Q: A phenylalanine next to the C-terminal residue of chicken Centromere protein X sits among the heavy-chain loops of an antibody Fv.

The target sequence is: MEEREGGFRKETVERLLRLHFRDGRTRVNGDALLLMAELLKVFVREAAARAARQAQAEDLEKVDIEHVEKVLPQLLLDFV

The starting Fv is: VH: EVQLVQSGAEVKKPGASVKVSCKASGYTFLVYNMHWVRQAPGQGLEWIGGINLFFGKAFYRRKFQGRVTMTADTSTSTVYMELSSLRSEDTAVYYCARYLLFATYADYWGQGTLVTVSS VL: DVQVTQSPSSLSASVGDRVTITCRSSESIYSTNYYNGLSWYLHKPGKAPQLLIYEASNRASGVPDRFSGSGSGTDFTLTISSLQPEDFATYYCQQGRSKPVTFGQGTKVEIK

Modelled complex:
Amino acid sequence: MEEREGGFRKETVERLLRLHFRDGRTRVNGDALLLMAELLKVFVREAAARAARQAQAEDLEKVDIEHVEKVLPQLLLDFV
Amino acid sequence: EVQLVQSGAEVKKPGASVKVSCKASGYTFLVYNMHWVRQAPGQGLEWIGGINLFFGKAFYRRKFQGRVTMTADTSTSTVYMELSSLRSEDTAVYYCARYLLFATYADYWGQGTLVTVSS
Amino acid sequence: DVQVTQSPSSLSASVGDRVTITCRSSESIYSTNYYNGLSWYLHKPGKAPQLLIYEASNRASGVPDRFSGSGSGTDFTLTISSLQPEDFATYYCQQGRSKPVTFGQGTKVEIK
């Protein structure tokens, strides 16, 4: 259940994708929405975990934008 | 419930090839990697390689490079490992093991497939 | 390649005993990107390996709290606080910080 796991709702993912469609007739399959939602959840959770460990390594309790910026290059390389 | 179900035992002669399957169920197939690990008789666990299922990109331990091919069929949620030019030292139980996309560990394993290479 | 070495290779113990197994890596496996990418598995003949501990100290879902992991960098420990009959098995540590993924040689825990 997406609501209990803190994932992305399908309707949110659909709205984000549709913002970038040039053709108003373009649709997104429900299975594609579920895949995209799950992928986003996995990616965001890993980014958050790495950023938190980066802040902790700097003896900080608060994650700031610079911690996220530090971890993104390697995270993207690990994805592809 | 997550399950990884592997194909049955194989007996092969030296020089042949074997293709082991691993059918996944109970989770979102494409957001995980699948790795293969083997255990020869009396030996420990040996990592062979894996495949990123989202991109379909395989990666292999150097000693297997050129002899192993890992592929997937997303329509059936099945991963395959093919090992060619078999030798007696390839006799082992072969396991598929699921890794979350960025994880450093396997959280679920298949039941294993015994491959026996003998004359 | 990063090598991991377990100690001891085998041990004999009784039900109720405290068991400690160590795993040493040839180089530090801590990083902020991958944390301590060290895991512990239980393996019985004829069965699939079972994840016990991930990221050095986190218990996998459904694993009894008698299993604990500790350590960072190069030195890691699996502890079984009170050995049960179902715990007689071979235990493996695994580093996943870098490829190739490598396993320890195993520690066989036998009934005394």

How do they meet?

A: That residue is Phe79, on the edge of a mostly helical site. The heavy chain covers it along with Leu35, Leu39 and Val42, while the light chain faces Arg50 and Arg53. Antibody residues carry H: or L:, target residues have no prefix, and numbering runs sequentially along each chain. All structures and binding effects here are computed estimates, untested by experiment.

Q: H:Leu101, in CDR-H3, rests against Phe79. Is H:Leu101→Ile better, worse or a tie?

A: A predicted tie, so the start remains the baseline, the best design so far. Isoleucine only grazes Leu39 and Phe79, which suggests some tolerance here.

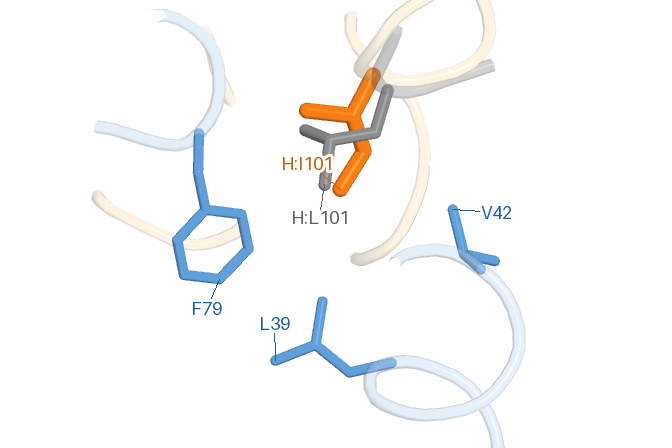
H:Leu101→Ile is shown with the old side chain in gray, the new in orange, and target residues Leu39, Val42 and Phe79 in blue. In every panel, a dashed line is a polar contact in that particular model; only those that persist from model to model count as bonds in the text.

Q: In CDR-L1, L:Thr32 hydrogen-bonds to Gln54 and lies against Arg53, also bonding to it through the backbone. Does L:Thr32→Ile hold the target more tightly?

A: The prediction is yes, and it joins the baseline. Isoleucine keeps the Arg53 contacts and trades the Gln54 bond for packing. It probably suits the carbon stems of these polar side chains.

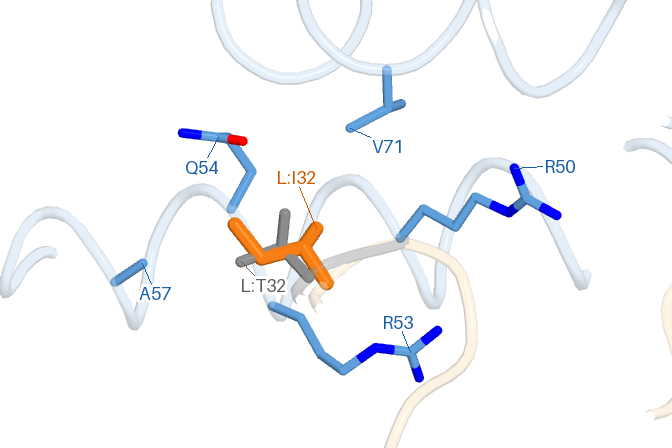
L:Thr32→Ile is shown with Arg53, Gln54 and Ala57.

Q: H:Asn52, in CDR-H2, hydrogen-bonds to the Phe79 backbone. Is H:Asn52→Lys favourable or unfavourable for binding?

A: Favourable in the model, and carried forward. Lysine bonds instead to the backbones of Asp78 and Val80. Its reach and positive charge may suit the oxygens at the end of the target chain.

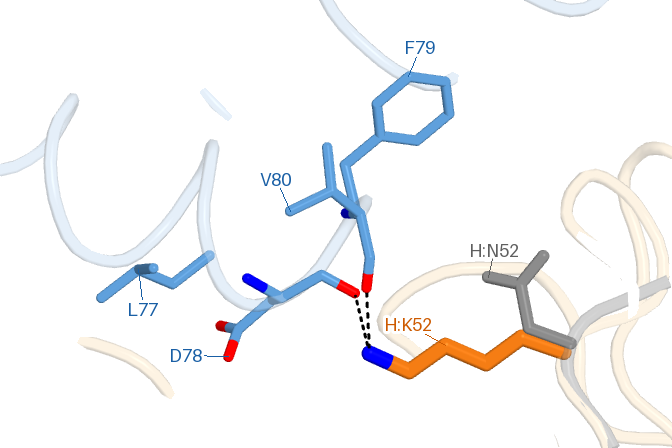
H:Asn52→Lys appears beside Asp78, Phe79 and Val80.

Q: H:Phe102, in CDR-H3, nestles among Val42, Phe43, Glu46, Leu75, Asp78 and Phe79. How would you tag H:Phe102→Trp?

A: As a computed tie, so phenylalanine stays. Tryptophan keeps those neighbours and adds a hydrogen bond to the Leu75 backbone. The pocket apparently accepts either aromatic.

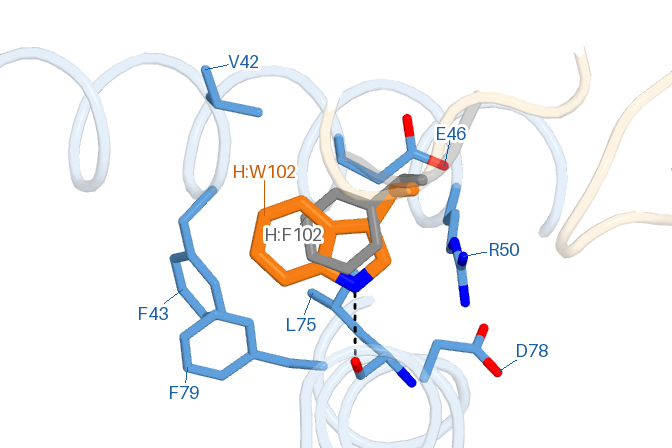
H:Phe102→Trp is drawn among Val42, Phe43, Leu75 and Phe79.

Q: In that same pocket, does H:Phe102→Gly tighten the grip?

A: No, the predicted grip is far looser, and the change is dropped. Glycine offers only a backbone hydrogen bond to Arg50. Leaving the hydrophobic pocket empty is the likely cost.

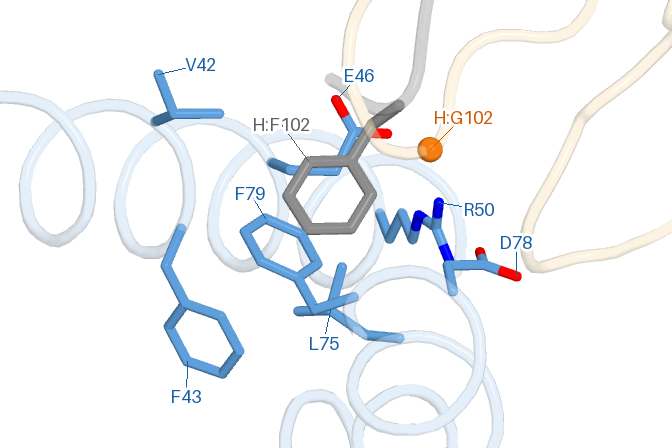
H:Phe102→Gly is drawn with Phe43, Arg50, Leu75 and Phe79.

Q: H:Lys52 bonds to the Asp78 and Val80 backbones, H:Leu53 has no lasting contact, and L:Tyr35 leans on Arg53. Are H:Lys52→Ser, H:Leu53→Thr and L:Tyr35→Gly together favourable or unfavourable?

A: Neither; they are predicted to be neutral, and the baseline stands. Serine and threonine make no stable contact, and glycine just brushes Arg53. L:Tyr30 and L:Asn33 gain contacts with Arg53, perhaps offsetting the lost lysine bonds.

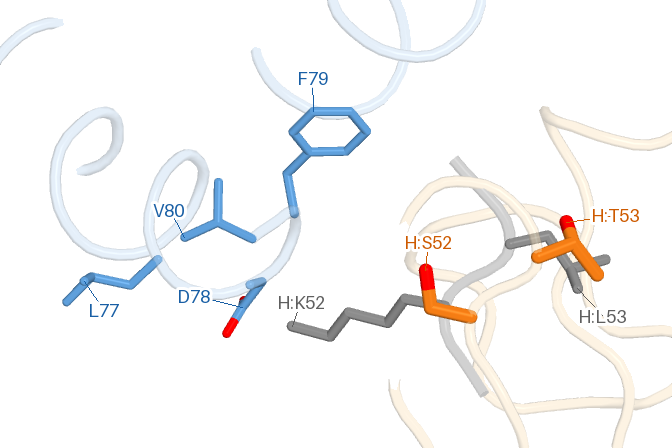
H:Lys52→Ser and H:Leu53→Thr appear with Asp78, Phe79 and Val80.

Q: H:Phe54, in CDR-H2, touches Leu39 and Phe79. Better, worse or tie for H:Phe54→Leu?

A: A modelled tie, which is not adopted. Leucine touches the same residues, so an aromatic ring seems optional here.

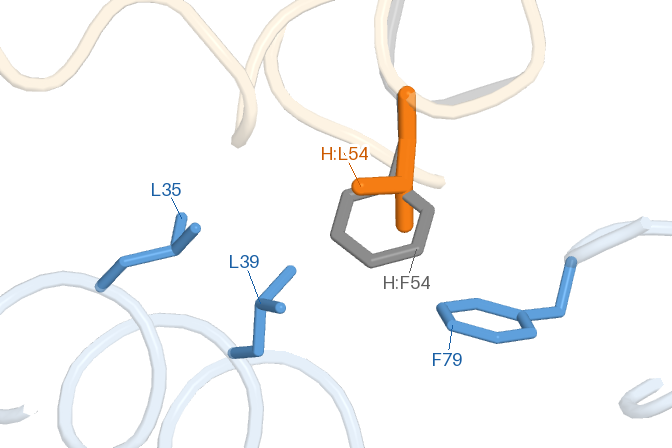
H:Phe54→Leu is shown with Leu35, Leu39 and Phe79.

Q: L:Asn33 lies against Arg50 and Gln74, with a backbone bond to Arg50. L:Tyr35 meets Arg53, and L:Val101 in CDR-L3 has no persistent contact. Do L:Asn33→Asp, L:Tyr35→Ala and L:Val101→Ile together tighten the hold?

A: Slightly, by prediction, and all three enter the baseline. Aspartate adds a salt bridge to Arg50 and a backbone bond to Arg53. Alanine still meets Arg53, now joined by L:Tyr30, while isoleucine stays off the target. Charge pairing or reduced crowding could help, but no single change can take the credit.

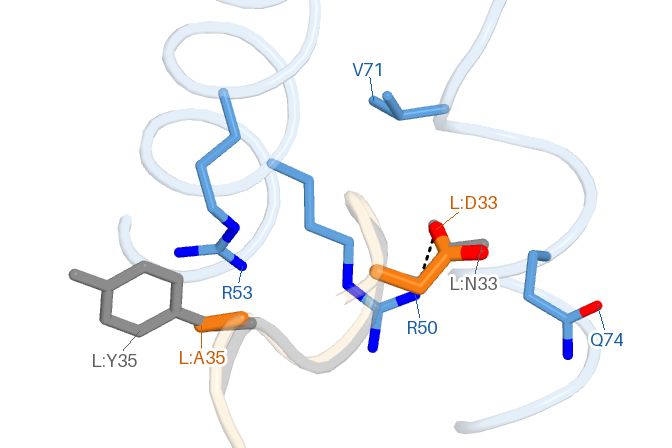
L:Asn33→Asp and L:Tyr35→Ala appear with Arg50, Arg53 and Gln74.

Q: H:Leu101 now touches Val42 and Phe79, L:Ser31 grazes Arg53, and L:Asp33 pairs with Arg50. Is combining H:Leu101→Met, L:Ser31→Glu and L:Asp33→Tyr favourable or unfavourable?

A: Unfavourable in the model, so none is kept. Methionine meets Leu39 and Phe79, glutamate finds no steady partner, and tyrosine reaches Val71 but gives up the salt bridge. L:Ile32 also loses its backbone bond to Arg53. A disturbed CDR-L1 may contribute, though the effects cannot be separated.

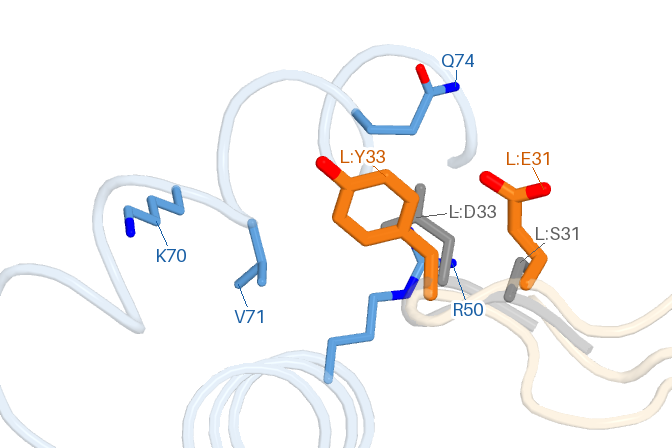
L:Asp33→Tyr and L:Ser31→Glu are drawn with Arg50, Val71 and Gln74.

Q: H:Phe102 fills its pocket, L:Asp33 pairs with Arg50, and L:Tyr34 touches and hydrogen-bonds to Asp78. Which tag fits H:Phe102→Ile with L:Asp33→Asn and L:Tyr34→Arg?

A: Far worse, as computed, and the baseline stays. Isoleucine loses Val42, Phe43 and Leu75, and asparagine replaces the salt bridge with a hydrogen bond. Arginine pairs with Asp78 but lies near the positive Arg50. Poor pocket filling and repulsion may both count.

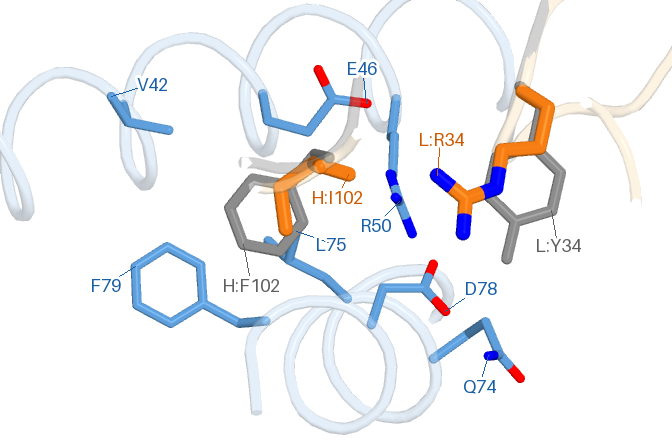
H:Phe102→Ile and L:Tyr34→Arg are shown with Glu46, Arg50, Asp78 and Phe79.

Q: L:Ile32 sits against Arg53, Gln54 and Ala57. Does L:Ile32→Trp hold on more tightly?

A: Seemingly not; the modelled grip loosens, so isoleucine stays. Tryptophan keeps Gln54, Ala57 and the backbone bond to Arg53, but neither it nor L:Tyr30 packs against that arginine. The ring may be too bulky.

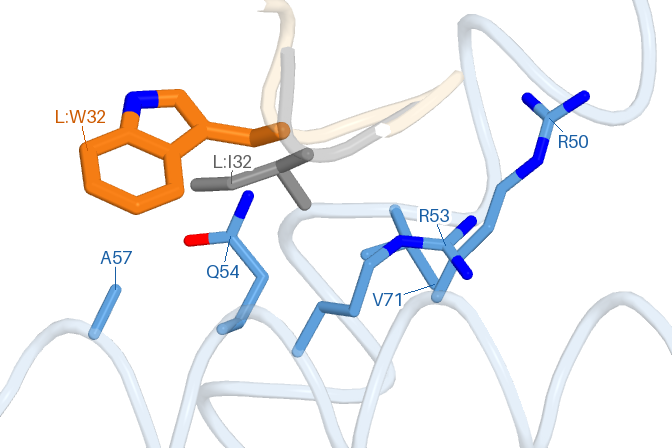
L:Ile32→Trp appears beside Arg53, Gln54 and Ala57.

Q: H:Phe102 reaches Phe43 and the surrounding pocket. Would H:Phe102→Leu help or hurt binding?

A: It is predicted to hurt, and is set aside. Leucine misses Phe43 while keeping the other pocket contacts. Hydrophobicity alone seems insufficient without an aromatic ring's size and shape.

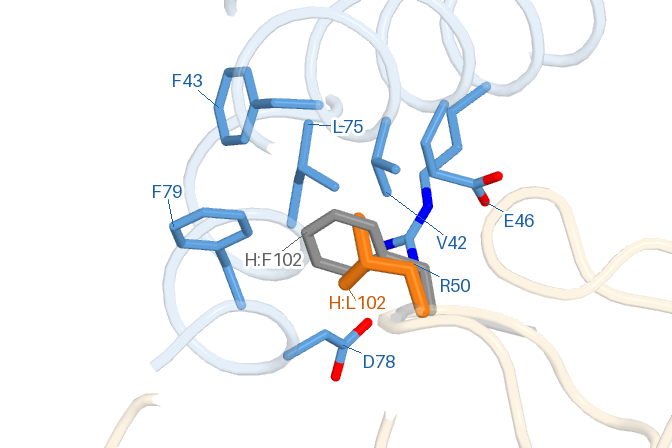
H:Phe102→Leu is drawn among Val42, Phe43, Leu75 and Phe79.

Q: H:Phe54 spans Leu39 and Phe79, L:Asp33 pairs with Arg50, and L:Ala35 touches Arg53. Are H:Phe54→Ile, L:Asp33→Asn and L:Ala35→Tyr together better, worse or a tie?

A: Worse by prediction, leaving the baseline unchanged. Isoleucine merely skims Leu39, asparagine hydrogen-bonds to Arg50 without a salt bridge, and tyrosine meets Arg53 as L:Tyr30 loses it. Poorer packing by either chain could be responsible.

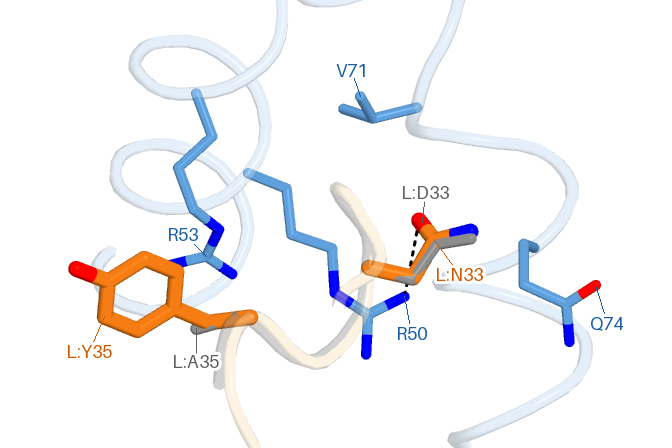
L:Asp33→Asn and L:Ala35→Tyr are shown with Arg50, Arg53 and Gln74.

Q: L:Ile32 covers Arg53, Gln54 and Ala57. Does going back with L:Ile32→Thr strengthen the hold?

A: The model suggests it probably weakens, so isoleucine remains. Threonine keeps Arg53 and regains the Gln54 hydrogen bond, but stops packing against Gln54 and Ala57. That fits a preference for a medium-sized nonpolar side chain.

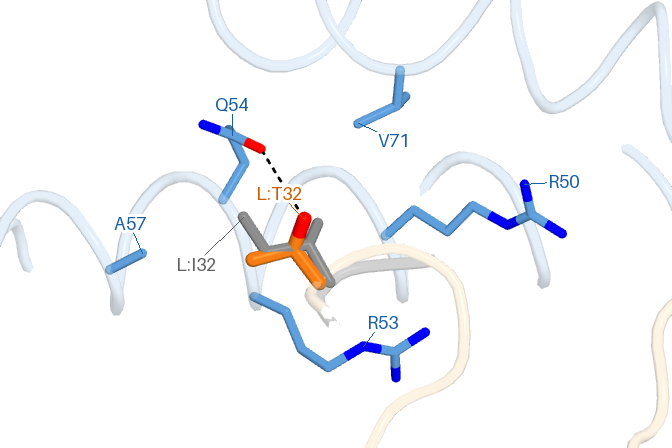
L:Ile32→Thr is drawn with Arg53, Gln54 and Ala57.

Q: L:Tyr30, in CDR-L1, rests on Arg53. Is L:Tyr30→Gln favourable or unfavourable?

A: Neither; it looks neutral in the model and is not retained. Glutamine makes no lasting contact, so the tyrosine's packing seems dispensable.

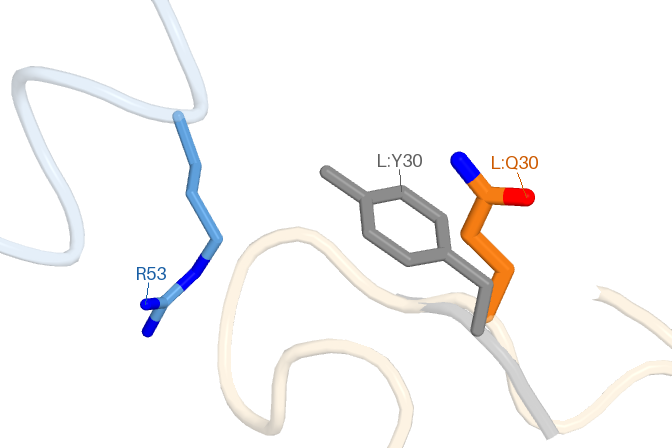
L:Tyr30→Gln appears with Arg53.

Q: H:Thr28, in CDR-H1, touches Leu35 and Glu38. What tag does H:Thr28→Asn get?

A: A predicted tie, so threonine stays. Asparagine loses Leu35 but keeps Glu38 and hydrogen-bonds to it, possibly an even trade.

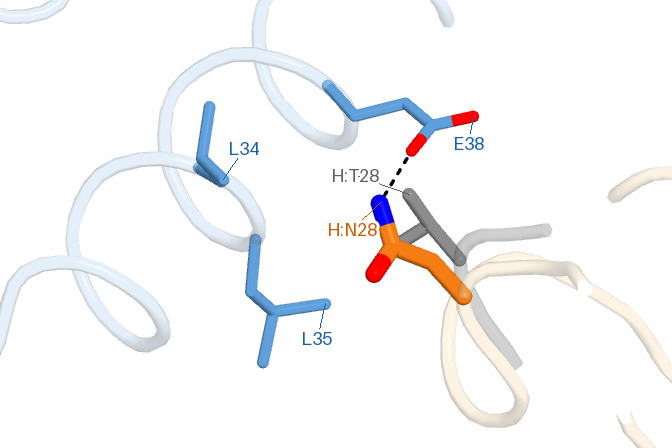
H:Thr28→Asn is shown with Leu34, Leu35 and Glu38.

Q: L:Ile32 covers Arg53, Gln54 and Ala57, L:Asp33 pairs with Arg50, and L:Ala35 meets Arg53. Does combining L:Ile32→Thr, L:Asp33→Asn and L:Ala35→Tyr give a tighter grip?

A: No, the computed grip loosens, and the baseline holds. Threonine bonds to Gln54 but packs less, the salt bridge disappears, and tyrosine touches Arg53 while L:Tyr30 lets go. The threonine likely contributes, given its result alone.

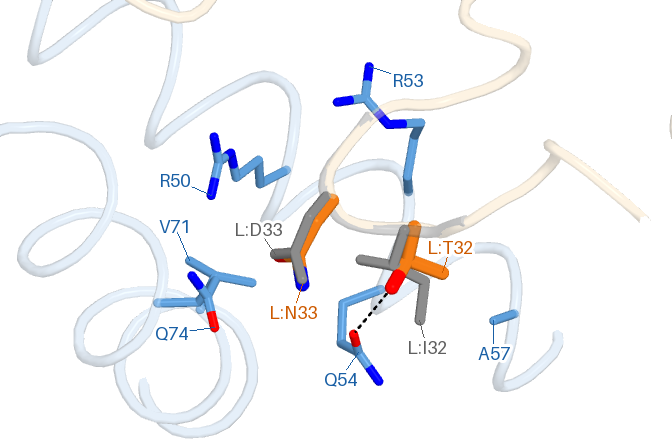
L:Asp33→Asn and L:Ile32→Thr appear with Arg50, Arg53, Gln54 and Ala57.

Q: L:Asp33 has that Arg50 salt bridge and also touches Gln74. Is L:Asp33→Asn by itself favourable or unfavourable?

A: Neither, according to the prediction, and aspartate stays. Asparagine keeps the packing and the backbone bonds to Arg50 and Arg53. The salt bridge therefore seems to add little, and its loss alone is unlikely to explain the poorer combinations.

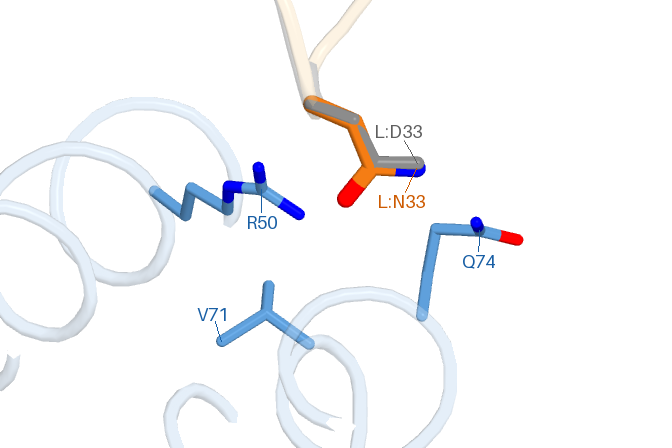
L:Asp33→Asn is drawn with Arg50, Val71 and Gln74.

Q: L:Tyr34 lies against Asp78 and hydrogen-bonds to it. Better, worse or tie for L:Tyr34→Asn?

A: Worse in the model, so tyrosine is kept. Asparagine loses Asp78 and only brushes Arg53, while L:Asp33 ends up near the similarly negative Asp78. The shorter side chain probably cannot span the gap.

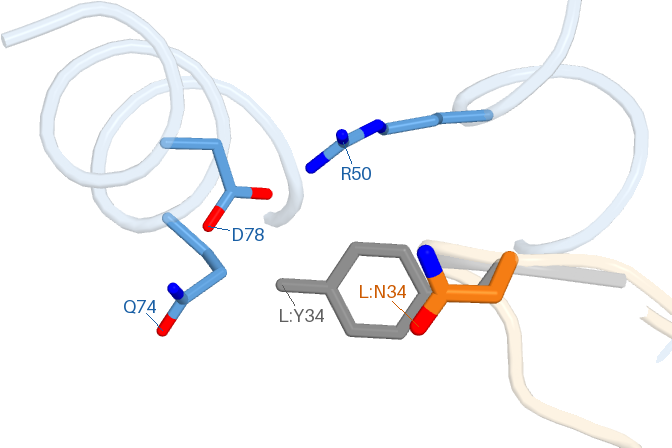
L:Tyr34→Asn is shown with Arg50, Gln74 and Asp78.

Q: Which design comes out best overall?

A: The one carrying H:Asn52→Lys, L:Thr32→Ile, L:Asn33→Asp, L:Tyr35→Ala and L:Val101→Ile. It is predicted to bind far better than the start, with moderate confidence in the modelled interface.

Its sequence is: VH: EVQLVQSGAEVKKPGASVKVSCKASGYTFLVYNMHWVRQAPGQGLEWIGGIKLFFGKAFYRRKFQGRVTMTADTSTSTVYMELSSLRSEDTAVYYCARYLLFATYADYWGQGTLVTVSS VL: DVQVTQSPSSLSASVGDRVTITCRSSESIYSIDYANGLSWYLHKPGKAPQLLIYEASNRASGVPDRFSGSGSGTDFTLTISSLQPEDFATYYCQQGRSKPITFGQGTKVEIK

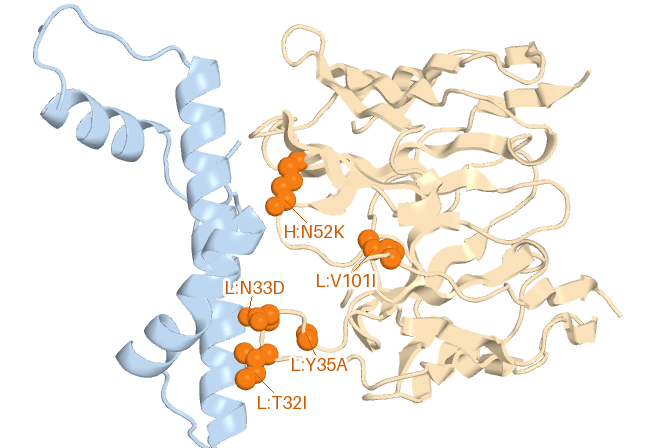
The whole final complex shows the target in pale blue, the binder in pale orange, and side chains that differ from the start as orange spheres.

Q: What does this target want from a binder?

A: The predictions chiefly favour a large aromatic at H:102, phenylalanine or tryptophan, reaching Phe43 in the pocket lined by Val42, Leu75 and Phe79. They also favour isoleucine at L:32 against Arg53, Gln54 and Ala57, and tyrosine at L:34 bonding to Asp78. Lysine is preferred to asparagine at H:52, beside the target's terminal backbone, although one combination loses it without a net cost.

There is more freedom elsewhere: phenylalanine or leucine at H:54, leucine or isoleucine at H:101, and aspartate or asparagine at L:33. The predictions argue against shrinking H:102 or L:34 and against tryptophan at L:32. Less certainly, since it appears only in a combination, they discourage placing a positive charge beside Arg50.